A minibinder against a Tachylectin 2 domain-containing protein

The starting design is a 90-residue minibinder with three helices and a short terminal strand. It lays its second and third helices against a Tachylectin 2 domain-containing protein from Kitasatospora aureofaciens and pairs its strand with one of the target's. Nothing here is measured in a laboratory: the structures and the outcomes are all computed.

Target sequence, possibly one domain of the protein: MRGARDRGRVALYTGAGDGWTQVRGATDRVFTSRTTLYATDLTTGDIEQYDRGRGTWTRIGGPGATFAATDDHLYGVSPDHSGVFEYTGANGAWTEIGGPVAP

Starting design: MRKLTKRERKLITEIFDEAVEGYAKKGKKDPDTALAIIFIAIVIAFLASVDDEDLTEEERRELKEIKRRAVDIIMEVDRRNRERWGLRVE

Computed backbone of the complex, before any changes:
């Protein structure tokens, strides 16, 4: 997947003046949905989800070859390109949605 | 992952085209249509990268065009949601 990498610190606009709040430190990529944020960790490559209420990030999976978010869902491709997965929204659980797993 | 047949790849292309048409008809605000486009684009991009030597020249062109269209939609959804969130990466 081609695209500019989002390496850096992640901040959200406060809604007032030029105010910004950093919500995550060093990050490799950021993905957005309508209701939440996802990020891959710069060091581990793990995919994590923002918990707005607690101001924290929770690991929801390991590295992937790529990820994409829609308004309501997160998708990932396994690192060996053997499968496409949709995040269930809970407990780090993913559902395979693309083809049989290659040997 | 098992390699898809030529017929299966053609069916995926047709489903993708129908999803893109539905997305445009609904004014690009239907998250389920955007989901279908991104899902199909991810699968097609994976298949194109694995199966290049099994593709005809025309099939390769068709898959590249579908990938391009899907990437455009993914980037638009991403841009819209970053704006919605007021998101900056520095």
């Amino acid at each position: 997947m081609r695209g500019a990498r989002d390496r850096g610190r992640v901040a959200l606009y406060t809604g007032a003046g030029d105010g910004w709040t950093q919500v995550r430190g060093a990050t490799d990529r950021v993905f957005t949905s309508r209701t939440t944020l996802y990020a891959t960790d710069l060091t581990t490559g793990d995919i994590e989800q923002y918990d707005r209420g607690r101001g924290t990030w929770t690991r929801i999976g390991g590295p992937g070859a790529t990820f994409a978010a829609t308004d309501d869902h997160l998708y990932g491709v396994s690192p060996d390109h053997s499968g496409v997965f949709e995040y269930t929204g809970a407990n780090g659980a993913w559902t395979e949605i693309g083809g049989p797993v290659a040997p | 992952m098992r390699k898809l047949t030529k017929r299966e790849r053609k069916l995926i292309t047709e489903i993708f085209d129908e999803a893109v048409e539905g997305y445009a008809k609904k004014g690009k605000k239907d998250p389920d249509t955007a989901l279908a486009i991104i899902f199909i684009a991810i699968v097609i991009a994976f298949l194109a990268s694995v199966d290049d030597e099994d593709l005809t020249e025309e099939e390769r062109r068709e898959l590249k065009e579908i990938k391009r269209r899907a990437v455009d939609i993914i980037m638009e959804v991403d841009r819209r949601n970053r704006e919605r969130w007021g998101l900056r990466v520095e």

The binder's second helix rests on target Tyr75, Val84 and Ile97. Its third helix makes salt bridges to target Asp6 and Asp71 and meets the target loop from Ser33 to Thr36. Each trial edits the parent sequence, meaning the best design so far, and edits are carried forward only when they improve on it.

1. L35D, R82N and V89I alter a leucine lying on target Thr70 and Tyr75, an arginine bonded to target Asp6 and the Val30 backbone, and a valine against target Asp6 and Gly8. When they are introduced, the predicted complex is far weaker. No reliable pose emerges; losing the arginine's salt bridge is one plausible cost.

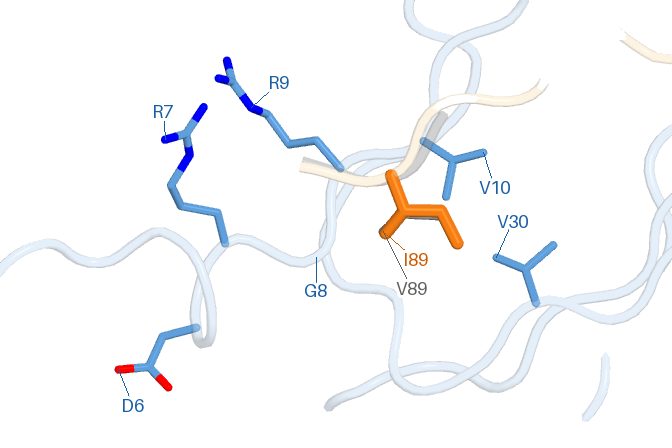
The V89I site, with the old side chain in gray, the new one in orange and target residues, including Asp6 and Gly8, in blue. Each close-up shows one of several predicted models, with close polar atoms joined by dashes; the description keeps to bonds found in a majority of the models.

2. I38V and D78N change residues that graze target Thr70 and Thr32, respectively, while N81A replaces an asparagine that rests on target Thr32 and Ser33 and hydrogen-bonds to Asp71. Predicted binding is worse than that of the parent sequence. The binder's placement is uncertain, but alanine cannot supply the side-chain hydrogen bond, which may contribute.

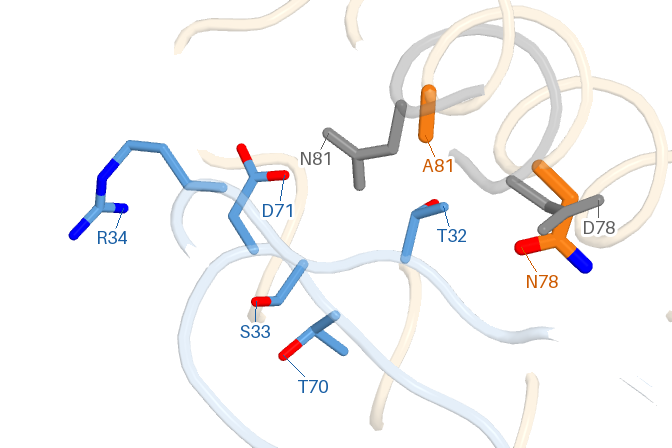
N81A and D78N beside target Thr32, Ser33 and Asp71.

3. F39L replaces a ring on target Val84 and Ile97, R88K an arginine on target Trp20 whose backbone pairs with Ala11, and V89Y the valine beside target Asp6 and Gly8. The binder carrying them is predicted to underperform the parent sequence. Its contacts cannot be assigned, though leucine and lysine may cover the target less well than the flat groups they replace.

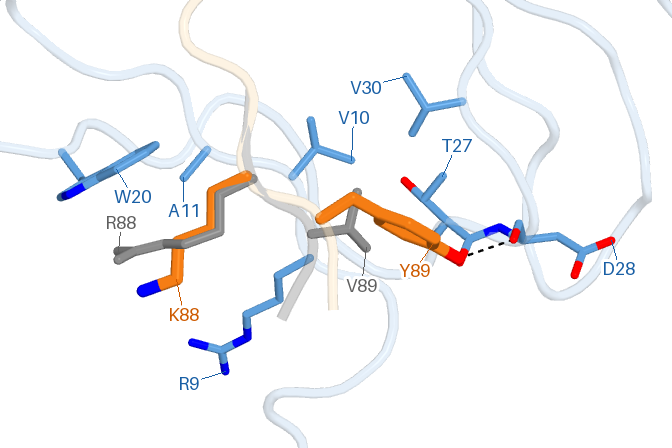
V89Y and R88K with target Arg9, Ala11 and Trp20.

4. P31N and R80E change a proline touching target Asp71 and an arginine salt-bridged to it; G86W changes a glycine whose backbone pairs with target Tyr13. With these edits, the modelled complex is far weaker and has no dependable geometry. Glutamate may repel the target aspartate, and tryptophan may not fit the turn into the binder's strand.

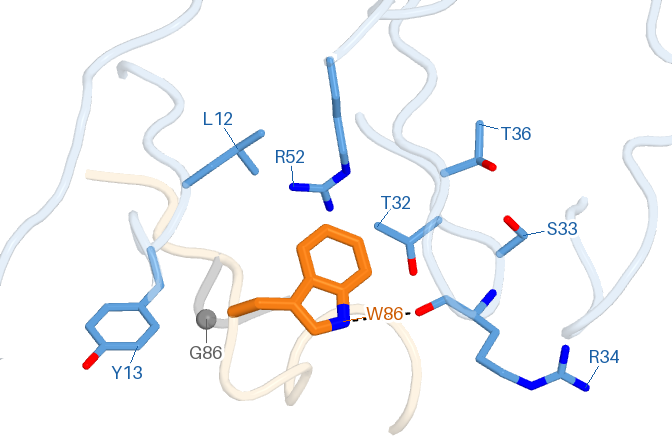
G86W near target Leu12 and Tyr13.

5. A34K alters a position without lasting contact, I38L one that brushes target Thr70, and R84T an arginine that lies on target Arg34 and pairs with Asp71. Computed binding is about equal to that of the parent sequence. Binder Leu38 brushes target Tyr75, Thr84 keeps neither contact, and binder Met1 leaves target Pro100. A new hydrogen bond from binder Asp78 to target Thr32 may compensate.

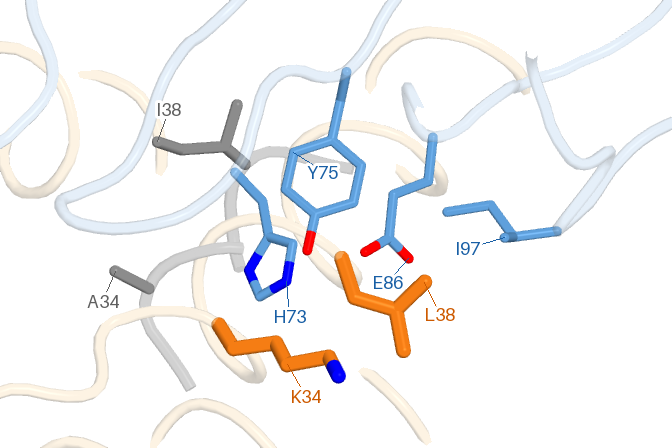
I38L and A34K near target His73 and Tyr75, with the old binder laid onto the new pose.

6. L11A lies away from the interface, I74N changes a residue grazing target Met1, and W85L replaces a tryptophan that contacts target Leu12, Thr35 to Leu37 and Arg52 and bonds to the Ser33 backbone. This binder is expected to bind less well than the parent sequence. Its pose is unresolved; leucine's inability to donate a side-chain hydrogen bond may matter.

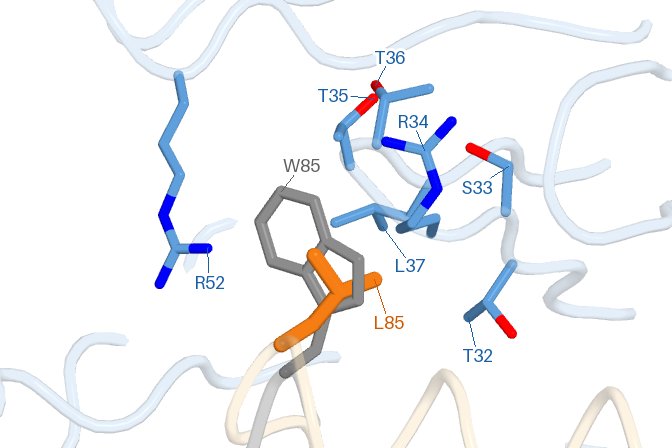
W85L with target Ser33, Leu37 and Arg52.

7. I74W, R82Y and W85Y put new aromatic side chains at the positions meeting target Met1, Asp6 and the Ser33 loop, respectively. When they are introduced, the predicted complex is far weaker. No trustworthy arrangement appears. Binder Tyr82 cannot form the salt bridge, and the rigid Tyr85 may misplace its hydrogen-bond donor.

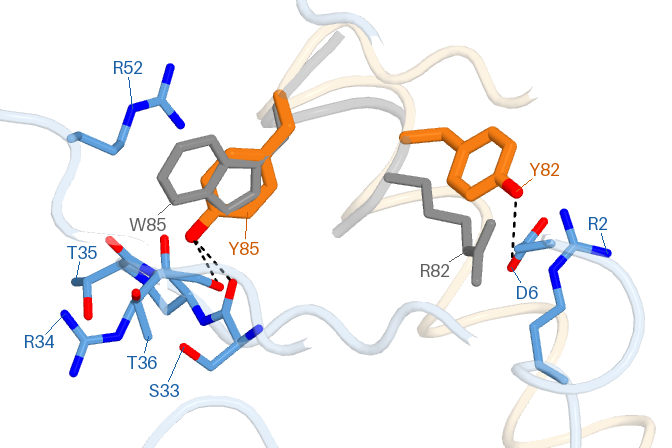
W85Y and R82Y with target Asp6, Ser33 and Arg52.

8. P31K, W85R and R88Y replace the proline on target Asp71, the tryptophan at the target's Ser33 loop and the arginine on target Trp20. Predicted binding is far worse than that of the parent sequence. The new contacts are unknown, but binder Arg85 would bring positive charge near target Arg34 and Arg52, a likely source of repulsion.

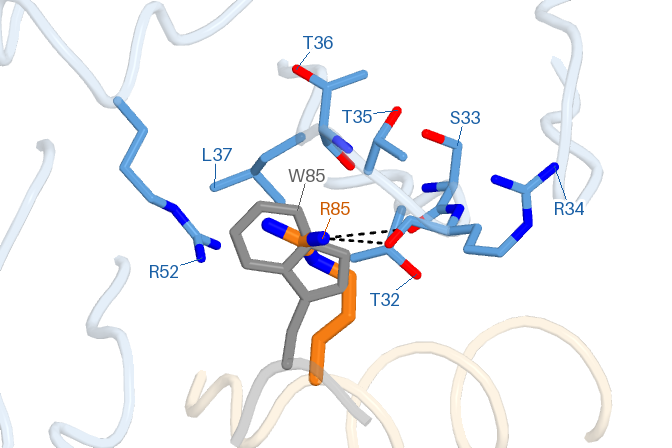
W85R with target Arg34, Thr35 and Arg52.

9. M1I changes a residue on target Gly99 and Pro100, F46Y one on target His81, and N81D the asparagine bonded to target Asp71. The resulting binder roughly matches the parent sequence in predicted binding. Binder Ile1 loses contact, and Asp81 faces the like charge of target Asp71. Binder Tyr46 reaches target Ala102 and Pro103 and bonds to the latter's backbone, perhaps offsetting those costs.

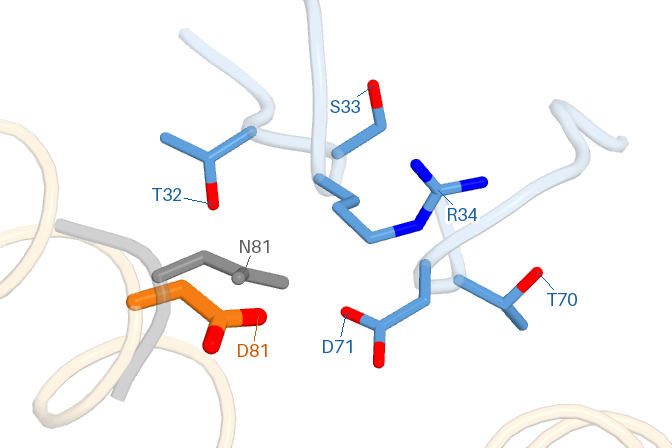
N81D beside target Thr32, Ser33 and Asp71.

10. F39M and V43R alter residues that share target Val84, and R82T replaces the partner of target Asp6. With these edits, the computed complex is weaker, and the binder has no clear placement. A charge on the nonpolar patch and a missing salt bridge are both plausible causes.

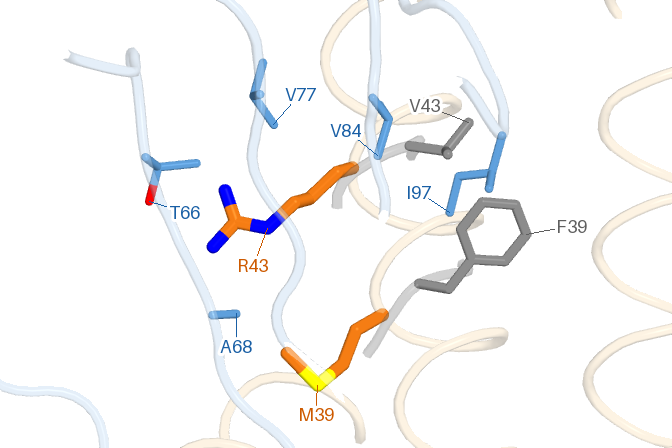
F39M and V43R with target Val77, Val84 and Ile97.

11. L35D replaces the leucine on target Thr70 and Tyr75, I38V the isoleucine grazing target Thr70, and V50L a residue without steady contact. Expected binding is about the same as that of the parent sequence. Binder Asp35 hydrogen-bonds to target Thr70 and the backbones of Asp71 and Asp72, which may balance repulsion from those acids. Binder Val38 settles on target Thr70, and binder Ile42 on target Tyr75.

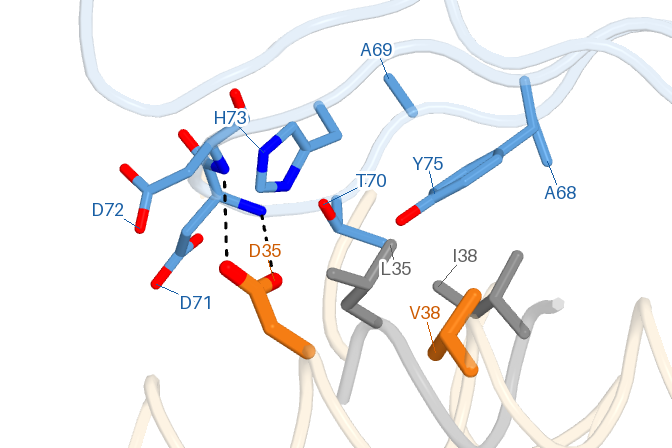
L35D and I38V with target Thr70, Asp71, Asp72 and Tyr75.

12. L35R and W85H change the contacts with target Thr70 and the Ser33 loop, while L87E replaces a leucine nestled among target Val10, Leu12, Val30 and Leu37. The binder carrying them is predicted to fall far short of the parent sequence. No pose is convincing, and burying glutamate among nonpolar side chains is probably costly.

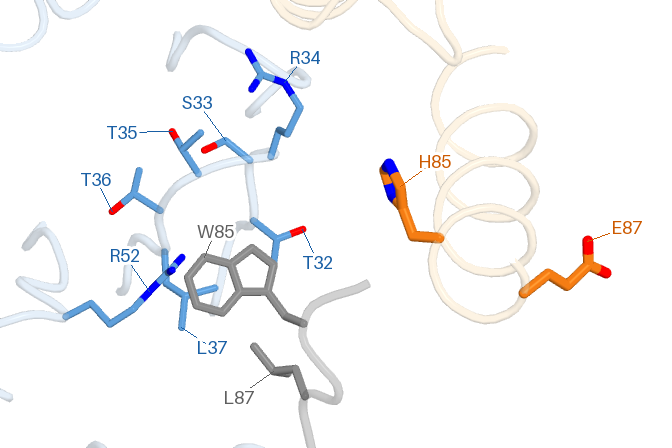
W85H and L87E near target Ser33, Leu37 and Arg52, with the variant laid onto the earlier design's pose.

13. I15Y and I42F replace isoleucines with no lasting target contact, and I74L replaces the one grazing target Met1. When they are introduced, the predicted complex is tighter, and this design becomes the parent sequence. None of the new side chains holds a target contact. Instead, binder Ile40 meets target Ile97, and binder Asp78 bonds to target Thr32 through backbone and side chain. The helices may have shifted, but the contacts do not reveal which edit is responsible.

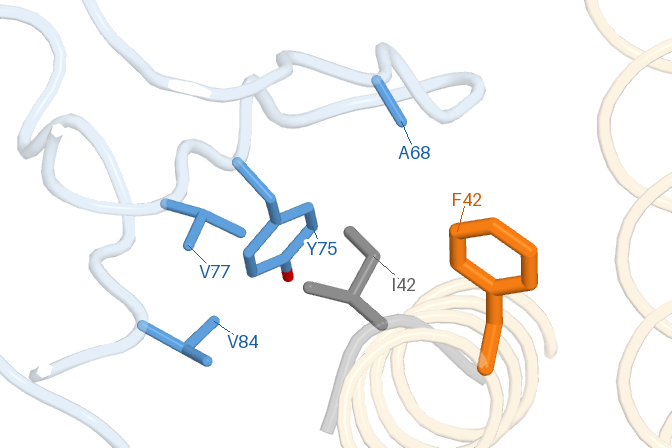
I42F with target Ala68, Tyr75, Val77 and Val84.

14. M1L changes a residue on target Pro100, I40L one on target Ile97, and I44M one without a steady partner. Modelled binding is worse than that of the parent sequence. Binder Leu1 only skims target His81, binder Leu40 moves to target Val84, and binder Asn81 loses a bond to the target's Thr32 backbone. Even conservative edits may thus disturb how the binder sits.

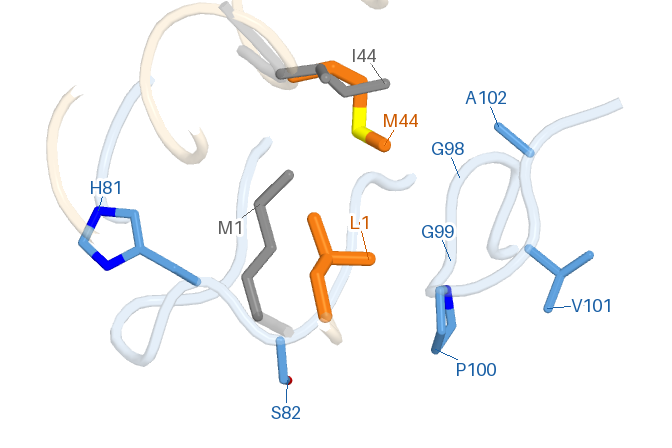
M1L and I44M with target His81, Pro100 and Val101.

15. Y15H alters a position off the interface, L35D the leucine on target Thr70, and V71F a valine brushing target Met1. This binder is predicted to underperform the parent sequence. Binder Asp35 bonds to target Thr70 near the like-charged Asp72, while binder Asp32 loses its bonds to target Thr70, Asp71 and Asp72. The binder's aspartates may compete for one loop, although L35D is tolerated in the different setting of trial 11.

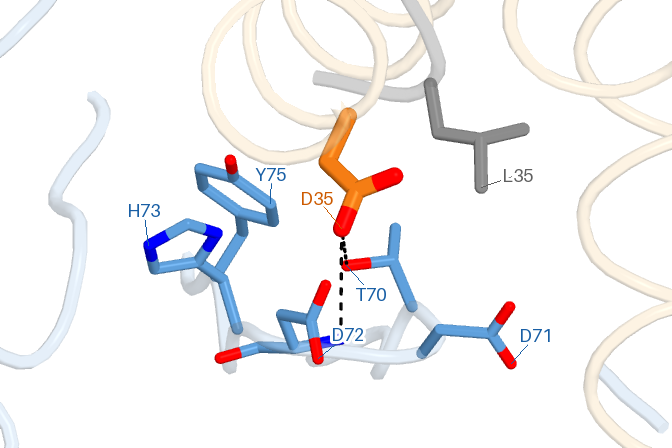
L35D beside target Thr70, Asp71 and Asp72.

16. A36L changes an alanine on target Tyr75, D78N the aspartate bonded to target Thr32, and L87V the leucine among target Val10, Leu12, Val30 and Leu37. With these edits, the modelled complex is far weaker. Binder Leu36 reaches target Ile97 as binder Ile40 leaves it, binder Asn78 loses its backbone's bond to target Thr32, and binder Val87 keeps only target Leu12 and Leu37. The bulkier Leu36 may displace its helix, but no edit is isolated.

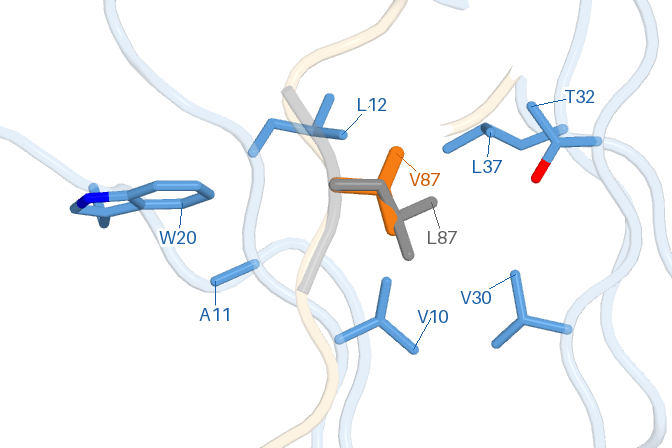
L87V among target Val10, Leu12, Val30 and Leu37.

17. W85Q replaces the tryptophan spanning the target's Ser33 loop, Leu12, Tyr50 and Arg52. L87V shortens the leucine in the neighboring nonpolar patch, and E90D a residue whose backbone pairs with target Arg9. Predicted binding is better than that of the parent sequence, and all three edits are carried forward. Binder Gln85 hydrogen-bonds to target Arg52 and the backbones of Ser33 and Thr36. Binder Val87 touches target Leu12, Thr32 and Leu37, and binder Asp90 preserves the pairing. A neutral amide both donates and accepts hydrogen bonds, which may suit this polar site, though it cannot be given sole credit.

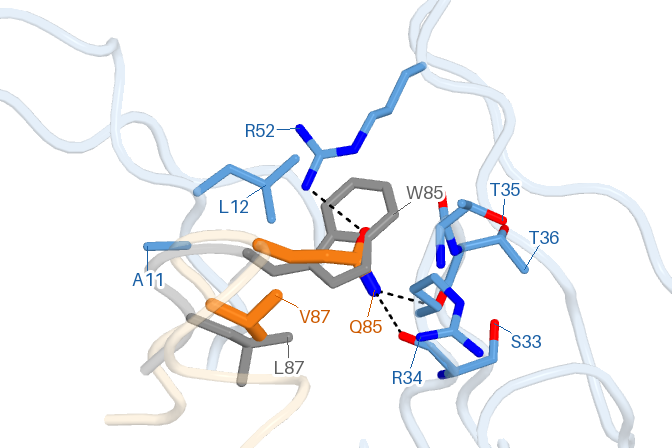
W85Q and L87V with target Leu12, Ser33, Thr36 and Arg52.

18. A48S and M75E change residues without steady contacts, and Q85E changes the glutamine bonded to target Ser33, Thr36 and Arg52. The binder carrying them is expected to bind far less well than the parent sequence. Binder Glu75 bonds to the target's Gly3 backbone. Binder Glu85 gains a salt bridge to target Arg52 but loses its bonds to the loop backbone, probably because a carboxylate cannot act as a donor.

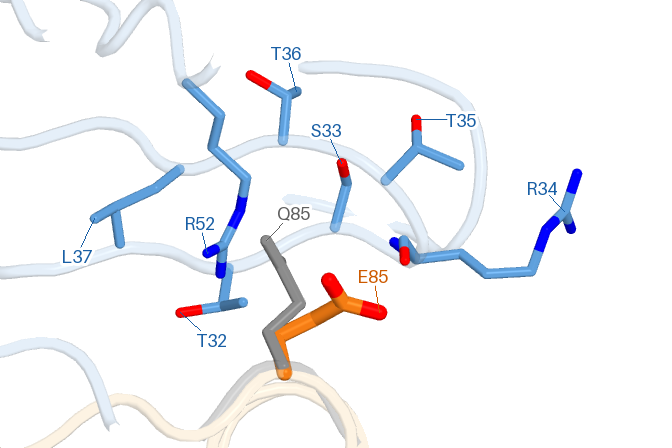
Q85E with target Ser33, Thr36 and Arg52.

19. A36Y enlarges the alanine on target Tyr75, D78E lengthens the aspartate on target Thr32, and V87T puts a hydroxyl where valine meets target Leu12, Thr32 and Leu37. When they are introduced, the predicted complex is far weaker, with no well-defined pose. Crowding, altered hydrogen-bond reach and a buried polar group could each contribute.

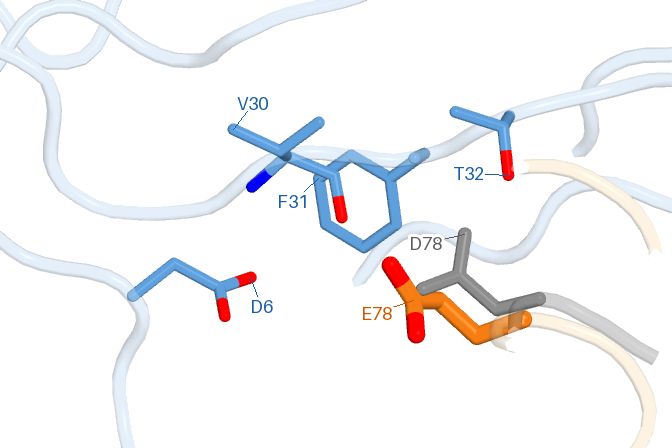
D78E near target Val30, Phe31 and Thr32, with the variant laid onto the earlier design's pose.

The best design comes from trial 17. It carries I15Y, I42F, I74L, W85Q, L87V and E90D, has a confidently modelled interface, and is predicted to bind far better than the starting design.

Final design: MRKLTKRERKLITEYFDEAVEGYAKKGKKDPDTALAIIFIAFVIAFLASVDDEDLTEEERRELKEIKRRAVDILMEVDRRNRERQGVRVD

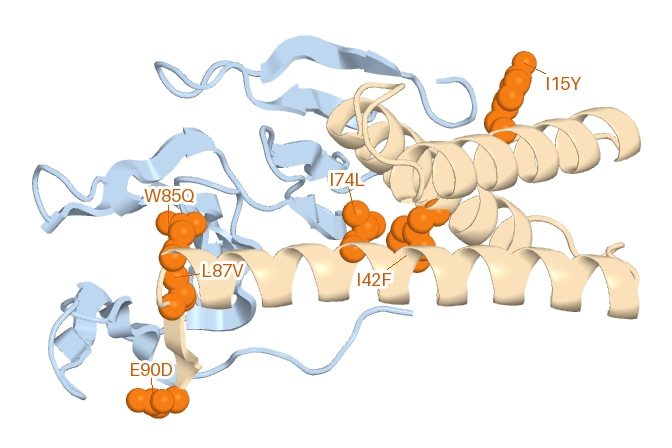
The whole final complex, with the target in pale blue, the binder in pale orange and side chains that differ from the start as orange spheres.

The predictions favor a binder whose residues 86, 88 and 90 pair through the backbone with target Tyr13, Ala11 and Arg9, with a nonpolar residue 87 against target Leu12 and Leu37. On the second helix, they favor Phe39 and Val43 over the target's nonpolar surface around Val77, a small residue 36 against target Tyr75, and Asp32 bonded to the target's Thr70 loop.

On the third helix, the preference is for well-matched polar groups: Asp78 on target Thr32, Arg80 and Asn81 on target Asp71, Arg82 on target Asp6, and a neutral glutamine at 85 between the target's Ser33 loop and Arg52. Binder Arg84 and Phe46 appear more tolerant, and positions with little direct contact can still help. The predictions argue against charge at binder positions 43, 85 and 87, bulk at 36 and 86, and loss of Arg82. Because every trial combines edits, each of these preferences remains an inference.